The target is a DUF1353 domain-containing protein from Campylobacter, and the binder is a minibinder of 63 residues.

Target sequence: MFVSDLIVSPMVGTRGTFRLKEDLIYKDIIVPKGFVYDGASIPSILTNMLPRFGYKYDRASCLHDWLYAATNTHNYNRKECDKLFYEAMISDKVNKNLAKLMYLAVRVFGSKYYGGDIVIKD
Starting design, the first reference: DLDEDAREFLRALLQVFKEMKKEIEDKEEFRSNARIFRDELKEIFGHYEEFDEFSEEFEELLQ

Predicted starting complex, target first:
Amino acid sequence: MFVSDLIVSPMVGTRGTFRLKEDLIYKDIIVPKGFVYDGASIPSILTNMLPRFGYKYDRASCLHDWLYAATNTHNYNRKECDKLFYEAMISDKVNKNLAKLMYLAVRVFGSKYYGGDIVIKD
Amino acid sequence: DLDEDAREFLRALLQVFKEMKKEIEDKEEFRSNARIFRDELKEIFGHYEEFDEFSEEFEELLQ
Repeated sequence: MFVSDLIVSPMVGTRGTFRLKEDLIYKDIIVPKGFVYDGASIPSILTNMLPRFGYKYDRASCLHDWLYAATNTHNYNRKECDKLFYEAMISDKVNKNLAKLMYLAVRVFGSKYYGGDIVIKD
Repeated sequence: DLDEDAREFLRALLQVFKEMKKEIEDKEEFRSNARIFRDELKEIFGHYEEFDEFSEEFEELLQ
């Protein structure tokens, strides 16, 4: 369960890149203030088509990018990160079929993004 | 062969698009966007026979 809101600002001069303005907290996982992310762990083929579902997955998307980037801060393998993504979407009341689709998308397409670089404000 | 996760992804996609079709007022815009999306999927999965079955079901959905 998330215990904080998603509070972000767009990065100047970019499209779709955001900076987290307050810690995002899901259960015992803390995504720190300053984290820069663009949702790249989620395939753009889906995000281009799915705006019509109301964007309830935005917090889970930030969490998922963090889990994929910050692999030295936790002991979750990629599948466990993807399951946390699904749980977070269900907790935020994302449509069940959409949450399942998003989970499967990161299972199928996500491996190239796992273990990326963390960017926190310099 | 298409792996099980990719097969389940295509099934889940059909279900989501069925739900979108019910919600969308402009059916022609929906069909146009959906066909573009299927063409993108064809670039990824088009070499698998299982994609032909998906493509047929997807086109039926767009009728």

Structures and outcomes alike are computed, not measured: each change in binding reflects how a structure prediction model scores that variant's interface.

The first mutant combines two substitutions in helix 1 of the binder, phenylalanine 9 to leucine and glutamate 19 to asparagine. In the reference, Phe9 sits among the target's Leu46, Leu101, Leu104, Ala105 and Phe109, while Glu19 hydrogen-bonds to the target's Asn95 and Asn97. Predicted affinity decreases sharply, and the reference stands. The model does not place either new side chain with confidence, so there are no new contacts to interpret. Leucine is smaller than phenylalanine and lacks its ring, which may leave the greasy site less well filled, but the pair cannot be separated here.

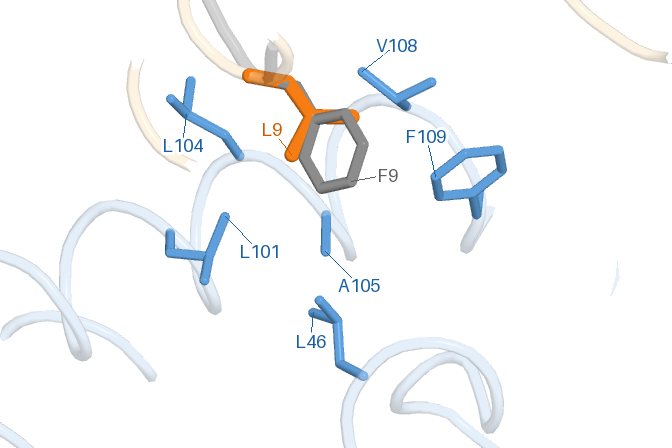
Phenylalanine 9 to leucine, with the old side chain in gray, the new one in orange and target residues including Leu101, Leu104 and Phe109 in blue. In every panel, a dashed line is a polar contact in that particular model; the description keeps to bonds found in a majority of the models.

The second mutant carries glutamate 19 to alanine alone, which removes the side chain that hydrogen-bonds to Asn95 and Asn97 of the target. It is predicted to bind worse, and the reference is unchanged. Ala19 makes only slight contact with the target's Phe53. Nearby, the binder's Met20 gains Met49, while Gln15 loses Asn97 and Phe37 loses Met49. The likely reason is that alanine has no polar group with which to answer the two asparagines.

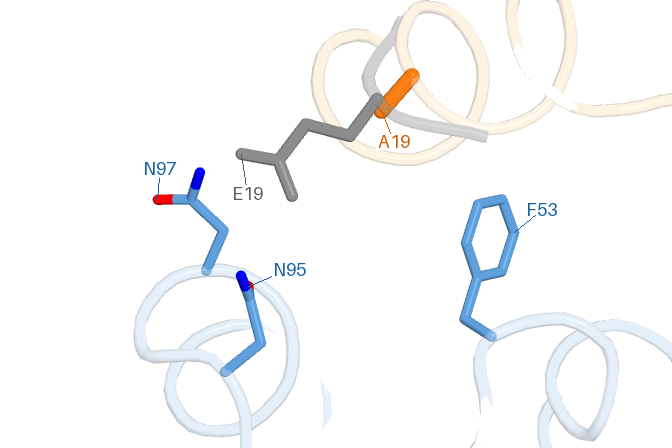
Glutamate 19 to alanine, shown with the target's Phe53, Asn95 and Asn97.

Next comes leucine 13 to glutamine, also in helix 1, where Leu13 rests against the target's Leu101. The substitution is predicted to be deleterious, so Leu13 is retained. No reliable placement of Gln13 is available. A polar side chain is probably a poor partner for a leucine, since it gives up water without gaining a matching polar group.

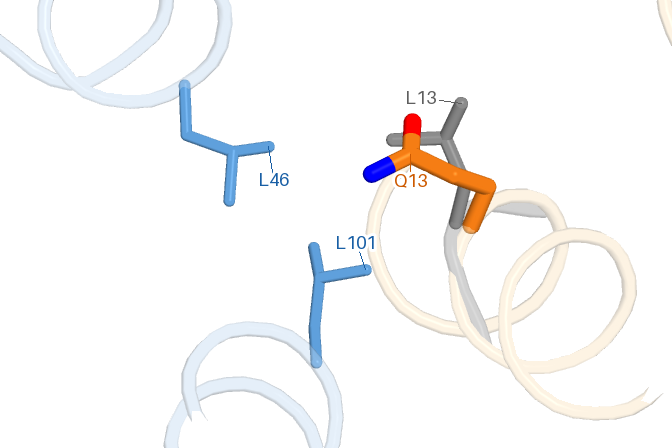
Leucine 13 to glutamine, shown with the target's Leu46 and Leu101.

The fourth mutant repeats leucine 13 to glutamine and adds methionine 20 to glutamine, at a position further along helix 1 where Met20 touches the target's Phe53. By the model, this mutant is less likely to bind than the reference, which is kept. Gln13 does keep its contact with Leu101 in this model, but Gln20 leaves Phe53 for the target's Leu50. Both changes place polar groups against hydrophobic residues, a plausible cost. Because leucine 13 to glutamine is already unfavorable alone, the share due to position 20 remains unknown.

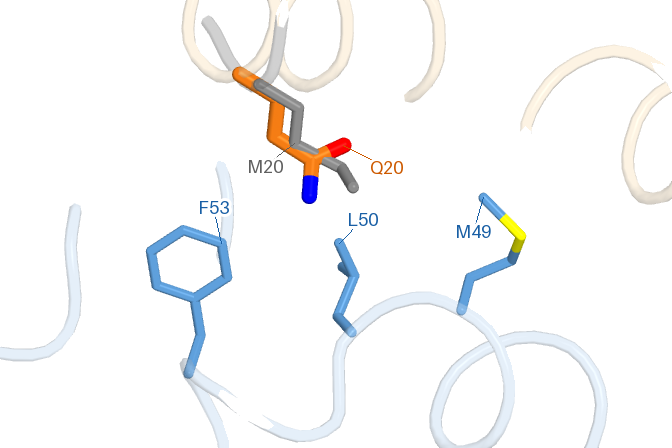
Methionine 20 to glutamine, shown with the target's Met49, Leu50 and Phe53.

The fifth mutant pairs leucine 13 to glutamate with phenylalanine 37 to leucine. Leu13 contacts the target's Leu101; Phe37, in helix 2, lies against its Ile45 and Met49. The combination is expected to hurt binding badly, and neither substitution is carried forward. The new side chains have no dependable pose. A negative charge facing Leu101 is an unfavorable match in general, and the loss of an aromatic ring at position 37 may add to the cost, though the mutant does not divide the effect between them.

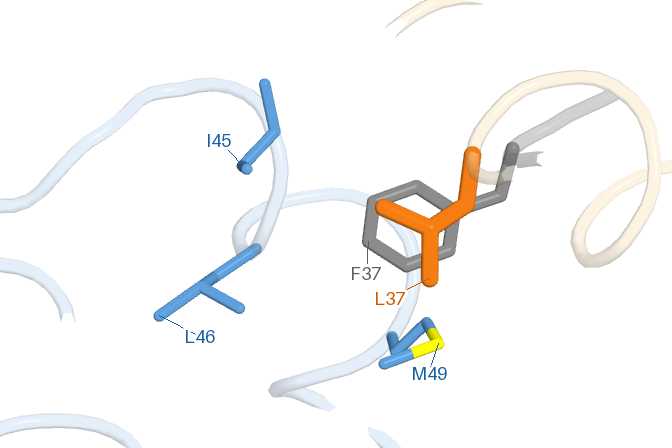
Phenylalanine 37 to leucine, shown with the target's Ile45, Leu46 and Met49.

The sixth mutant returns to position 9 with phenylalanine 9 to tryptophan, at the same cluster of Leu46, Leu101, Leu104, Ala105 and Phe109 on the target. Predicted affinity decreases, and Phe9 remains in the reference. The position of Trp9 is too uncertain for its contacts to be described. Tryptophan is aromatic and largely hydrophobic, so greater bulk is the more likely difficulty.

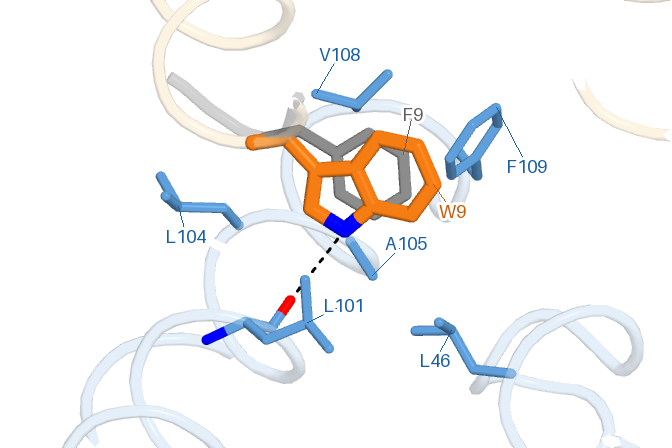
Phenylalanine 9 to tryptophan, shown with target residues including Leu46, Leu104 and Phe109.

In the seventh mutant, leucine 13 to glutamate appears again, now with phenylalanine 45 to arginine. Leu13 touches the target's Leu101, and Phe45, near the end of helix 2, touches its Phe109. The model predicts much weaker binding, and the reference stays as it is. Neither replacement is confidently placed. Both exchange a hydrophobic side chain for a charged one beside a hydrophobic target residue, which probably accounts for at least part of the loss; the two contributions cannot be told apart.

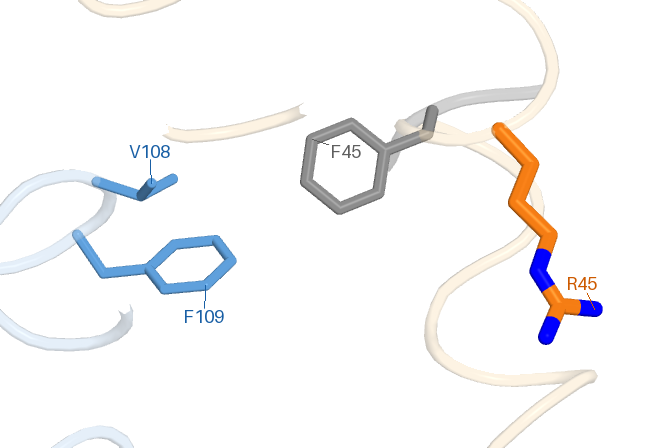
Phenylalanine 45 to arginine, with the variant laid onto the earlier design's pose, beside the target's Val108 and Phe109.

The eighth mutant makes two conservative changes: glutamate 19 to aspartate, at the residue that hydrogen-bonds to Asn95 and Asn97, and isoleucine 44 to valine, at a helix 2 residue that contacts Phe109 of the target. Together they are predicted to be deleterious, and both are set aside. Asp19 keeps its hydrogen bond to Asn97 but loses the one to Asn95, while Val44 still touches Phe109. Aspartate has the same charge as glutamate on a shorter side chain, so reduced reach is a reasonable inference, although valine 44 may also contribute.

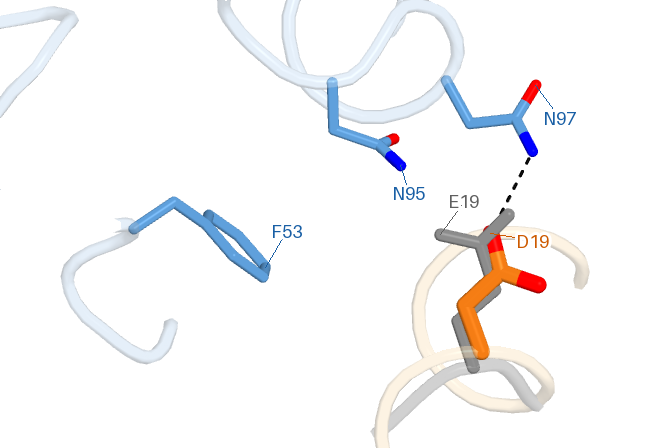
Glutamate 19 to aspartate, shown with the target's Phe53, Asn95 and Asn97.

The ninth mutant has isoleucine 36 to arginine, in helix 2. Ile36 makes no lasting contact with the target. The substitution is predicted to be strongly beneficial, and the mutant becomes the new reference, with Arg36 carried forward. Arg36 has no lasting target contact either. Elsewhere on the binder, Val16 gains the target's Leu98, while Met20 and Phe30 gain Met49 and Phe37 loses it. These small shifts do not explain so large a gain. A charged residue may simply suit an exposed position better than a greasy one, but that remains a guess.

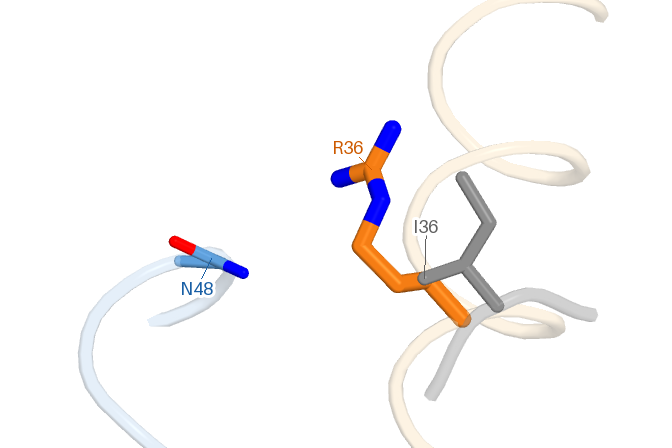
Isoleucine 36 to arginine, shown with the target's Asn48.

Against this new reference, the tenth mutant combines glutamate 8 to aspartate, in helix 1, with asparagine 33 to glutamate, in helix 2. Glu8 contacts the target's Leu104 and Asn33 its Met49. The mutant is predicted to bind far worse, so the reference holds. Asp8 preserves the contact with Leu104, whereas Glu33 only grazes Asn48, Met49 and Arg52. A charged side chain is a poor match for methionine, and the nearby arginine evidently does not compensate in the model. Aspartate 8 cannot be cleared of blame.

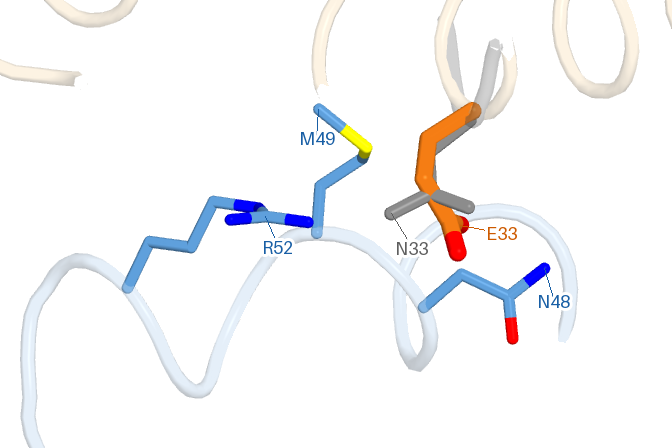
Asparagine 33 to glutamate, shown with the target's Asn48, Met49 and Arg52.

The eleventh mutant joins alanine 6 to lysine with phenylalanine 45 to alanine. Ala6, early in helix 1, has a marginal contact with the target's Val108, and Phe45 lies against its Phe109. Predicted affinity falls by a large margin, and neither change is kept. Lys6 gains a fuller contact with Val108, but Ala45 has no stable target contact. Among the binder's other residues, Val16 exchanges Leu98 for Phe53, Phe37 gains Met49, and Phe30 and Asn33 lose it. The loss of a large aromatic surface at position 45 is a likely contributor, though lysine 6 is not ruled out.

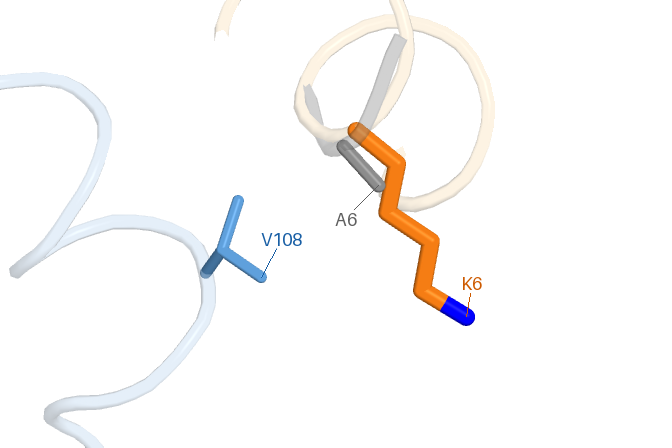
Alanine 6 to lysine, shown with the target's Val108.

The twelfth mutant contains phenylalanine 9 to tyrosine and leucine 41 to asparagine. In the current reference, Phe9 touches the target's Leu101, Leu104, Ala105 and Phe109, and Leu41, in helix 2, just reaches Phe109. The pair is expected to hurt binding, and the reference does not change. Tyr9 keeps all four contacts and adds Val108, while Asn41 makes only a faint contact with Ile45. Phe37 gains Met49; Val16 loses Leu98, and Phe30 and Asn33 lose Met49. The polar asparagine in a hydrophobic setting is the more obvious suspect, but this mutant alone does not prove it.

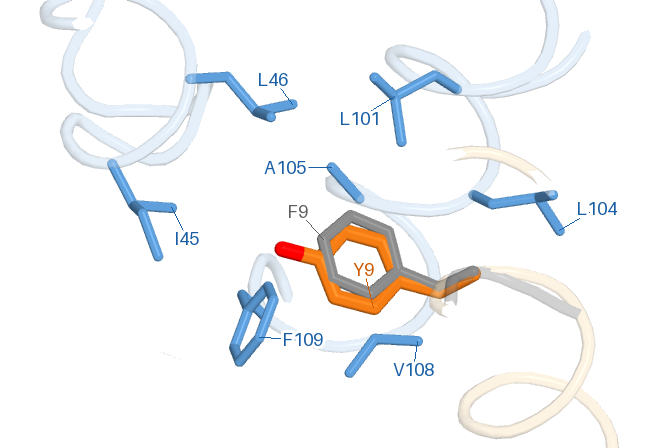
Phenylalanine 9 to tyrosine in the double mutant, shown with target residues including Leu101, Val108 and Phe109.

The thirteenth mutant tests phenylalanine 9 to tyrosine by itself, with the same four target contacts at stake. The substitution is predicted to be neutral, and Phe9 stays in the reference. Tyr9 again retains the original contacts and adds Val108. It keeps the aromatic ring, which probably explains why it is tolerated. Set beside the previous mutant, this result assigns the predicted loss there to asparagine 41, at least in the presence of Tyr9.

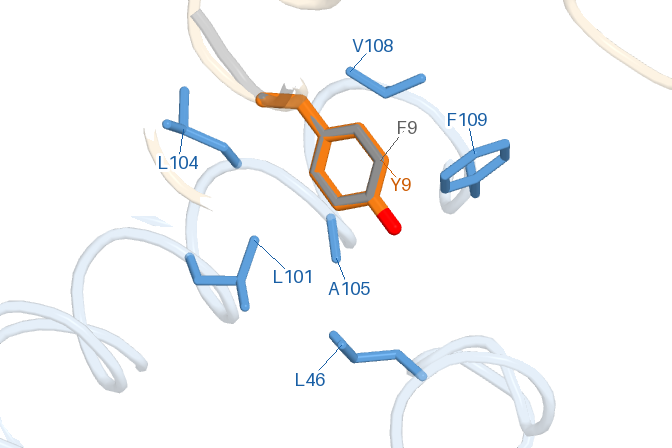
Phenylalanine 9 to tyrosine alone, shown with target residues including Leu104, Ala105 and Val108.

The fourteenth mutant has valine 16 to methionine, in the middle of helix 1, where Val16 contacts the target's Asn97, Leu98 and Leu101. Predicted affinity drops steeply, and Val16 is retained. Met16 holds all three contacts and even adds Phe53, while the binder's Gln15 loses Asn97. The contact list therefore does not account for the result. Methionine is longer than valine, and crowding is a possible cause.

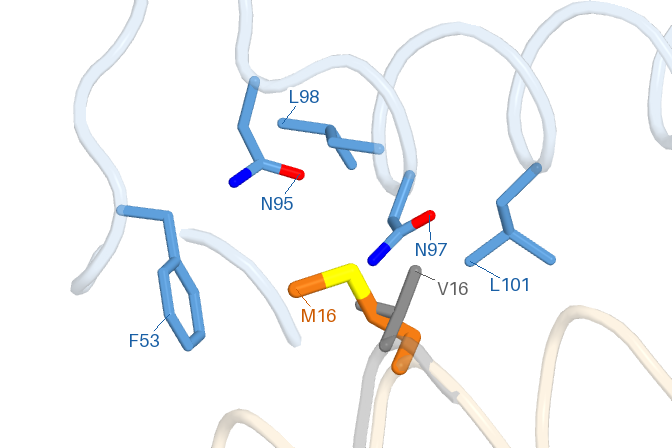
Valine 16 to methionine, shown with target residues including Phe53, Asn97 and Leu101.

The fifteenth mutant replaces two helix 1 residues with isoleucine: phenylalanine 9 to isoleucine, at the contacts with Leu101, Leu104, Ala105 and Phe109, and alanine 12 to isoleucine, where Ala12 touches Leu101. The mutant is much less likely to bind, by the model, and the reference is kept. Neither isoleucine has a trustworthy position. The loss of the ring at position 9 and the added bulk at position 12 are both plausible causes, and they are not separated.

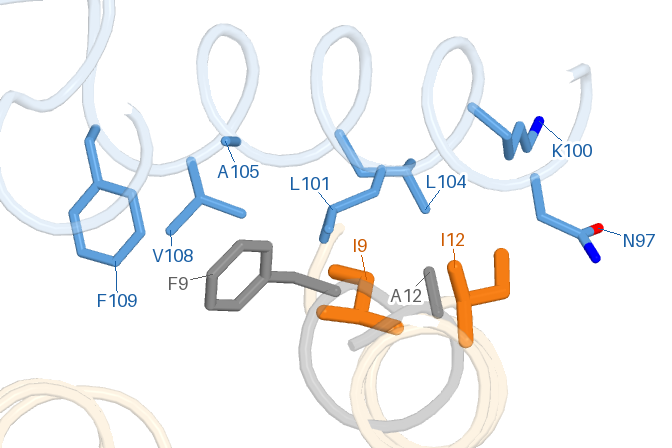
Phenylalanine 9 to isoleucine and alanine 12 to isoleucine, shown with target residues including Leu101, Leu104 and Phe109.

The sixteenth mutant couples glutamine 15 to valine, in helix 1, with asparagine 33 to leucine, in helix 2. Gln15 contacts the target's Asn97, and Asn33 its Met49. The pair is predicted to be beneficial, and both substitutions enter the reference. Val15 keeps Asn97, while Leu33 holds Met49 and adds Asn48. Val16 gains Met49 and Phe53 but loses Leu98; Phe37 gains Met49, Phe30 loses it, and Glu19 no longer packs against Asn97. A hydrophobic leucine suits Met49 better than asparagine does, a likely part of the gain, though valine 15 may share it.

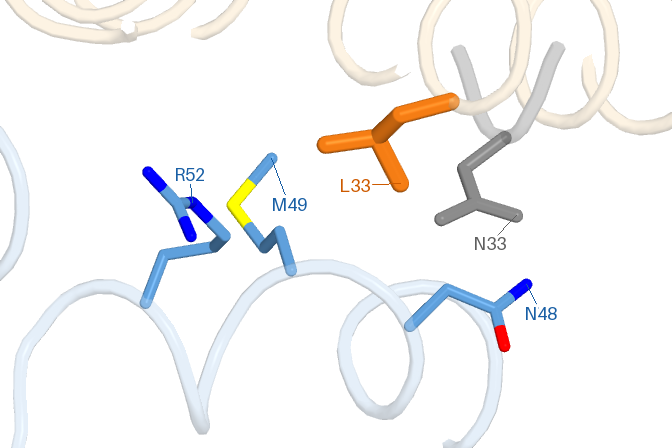
Asparagine 33 to leucine, shown with the target's Asn48, Met49 and Arg52.

This mutant is the best design overall, with a predicted affinity far above that of the starting design. It carries three substitutions: isoleucine 36 to arginine, glutamine 15 to valine and asparagine 33 to leucine.

Best design: DLDEDAREFLRALLVVFKEMKKEIEDKEEFRSLARRFRDELKEIFGHYEEFDEFSEEFEELLQ

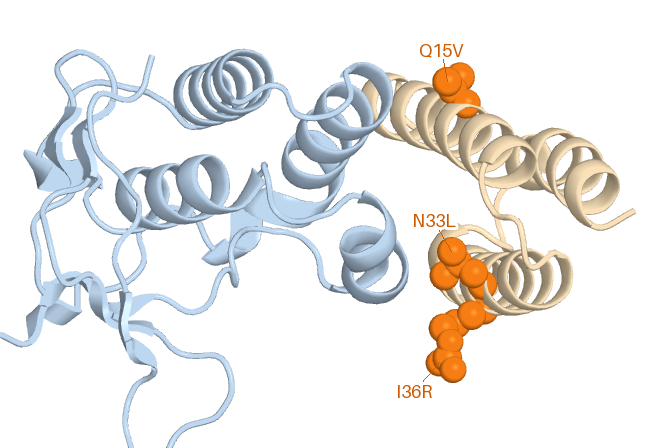
The whole final complex, with the target in pale blue, the binder in pale orange and the side chains that differ from the starting design as orange spheres.

The predictions favor a binder that presents two largely hydrophobic helices to this target. Position 9 needs an aromatic ring of moderate size for Leu101, Leu104, Ala105 and Phe109: phenylalanine and tyrosine are equivalent, tryptophan is worse, and leucine and isoleucine appear only in poor double mutants. Position 13 should stay hydrophobic against Leu101, since glutamine alone is costly and glutamate occurs only in strongly weakened pairs. Position 16 favors valine over the longer methionine. At position 19, glutamate serves Asn95 and Asn97; alanine is worse, and the shorter aspartate and asparagine fare poorly in combination with other changes.

On helix 2, leucine at position 33 is favored near Met49, and glutamate there is suspect, although both were tested in pairs. Leucine 41 is preferable to asparagine. Phenylalanine at positions 37 and 45 looks worth keeping, with the reservation that every replacement there came with a second change. Position 36, away from the target, favors arginine over isoleucine for reasons the contacts do not reveal. What the predictions advise against is charge or polarity facing the leucines, Met49 and Phe109, and extra bulk where helix 1 already fits closely.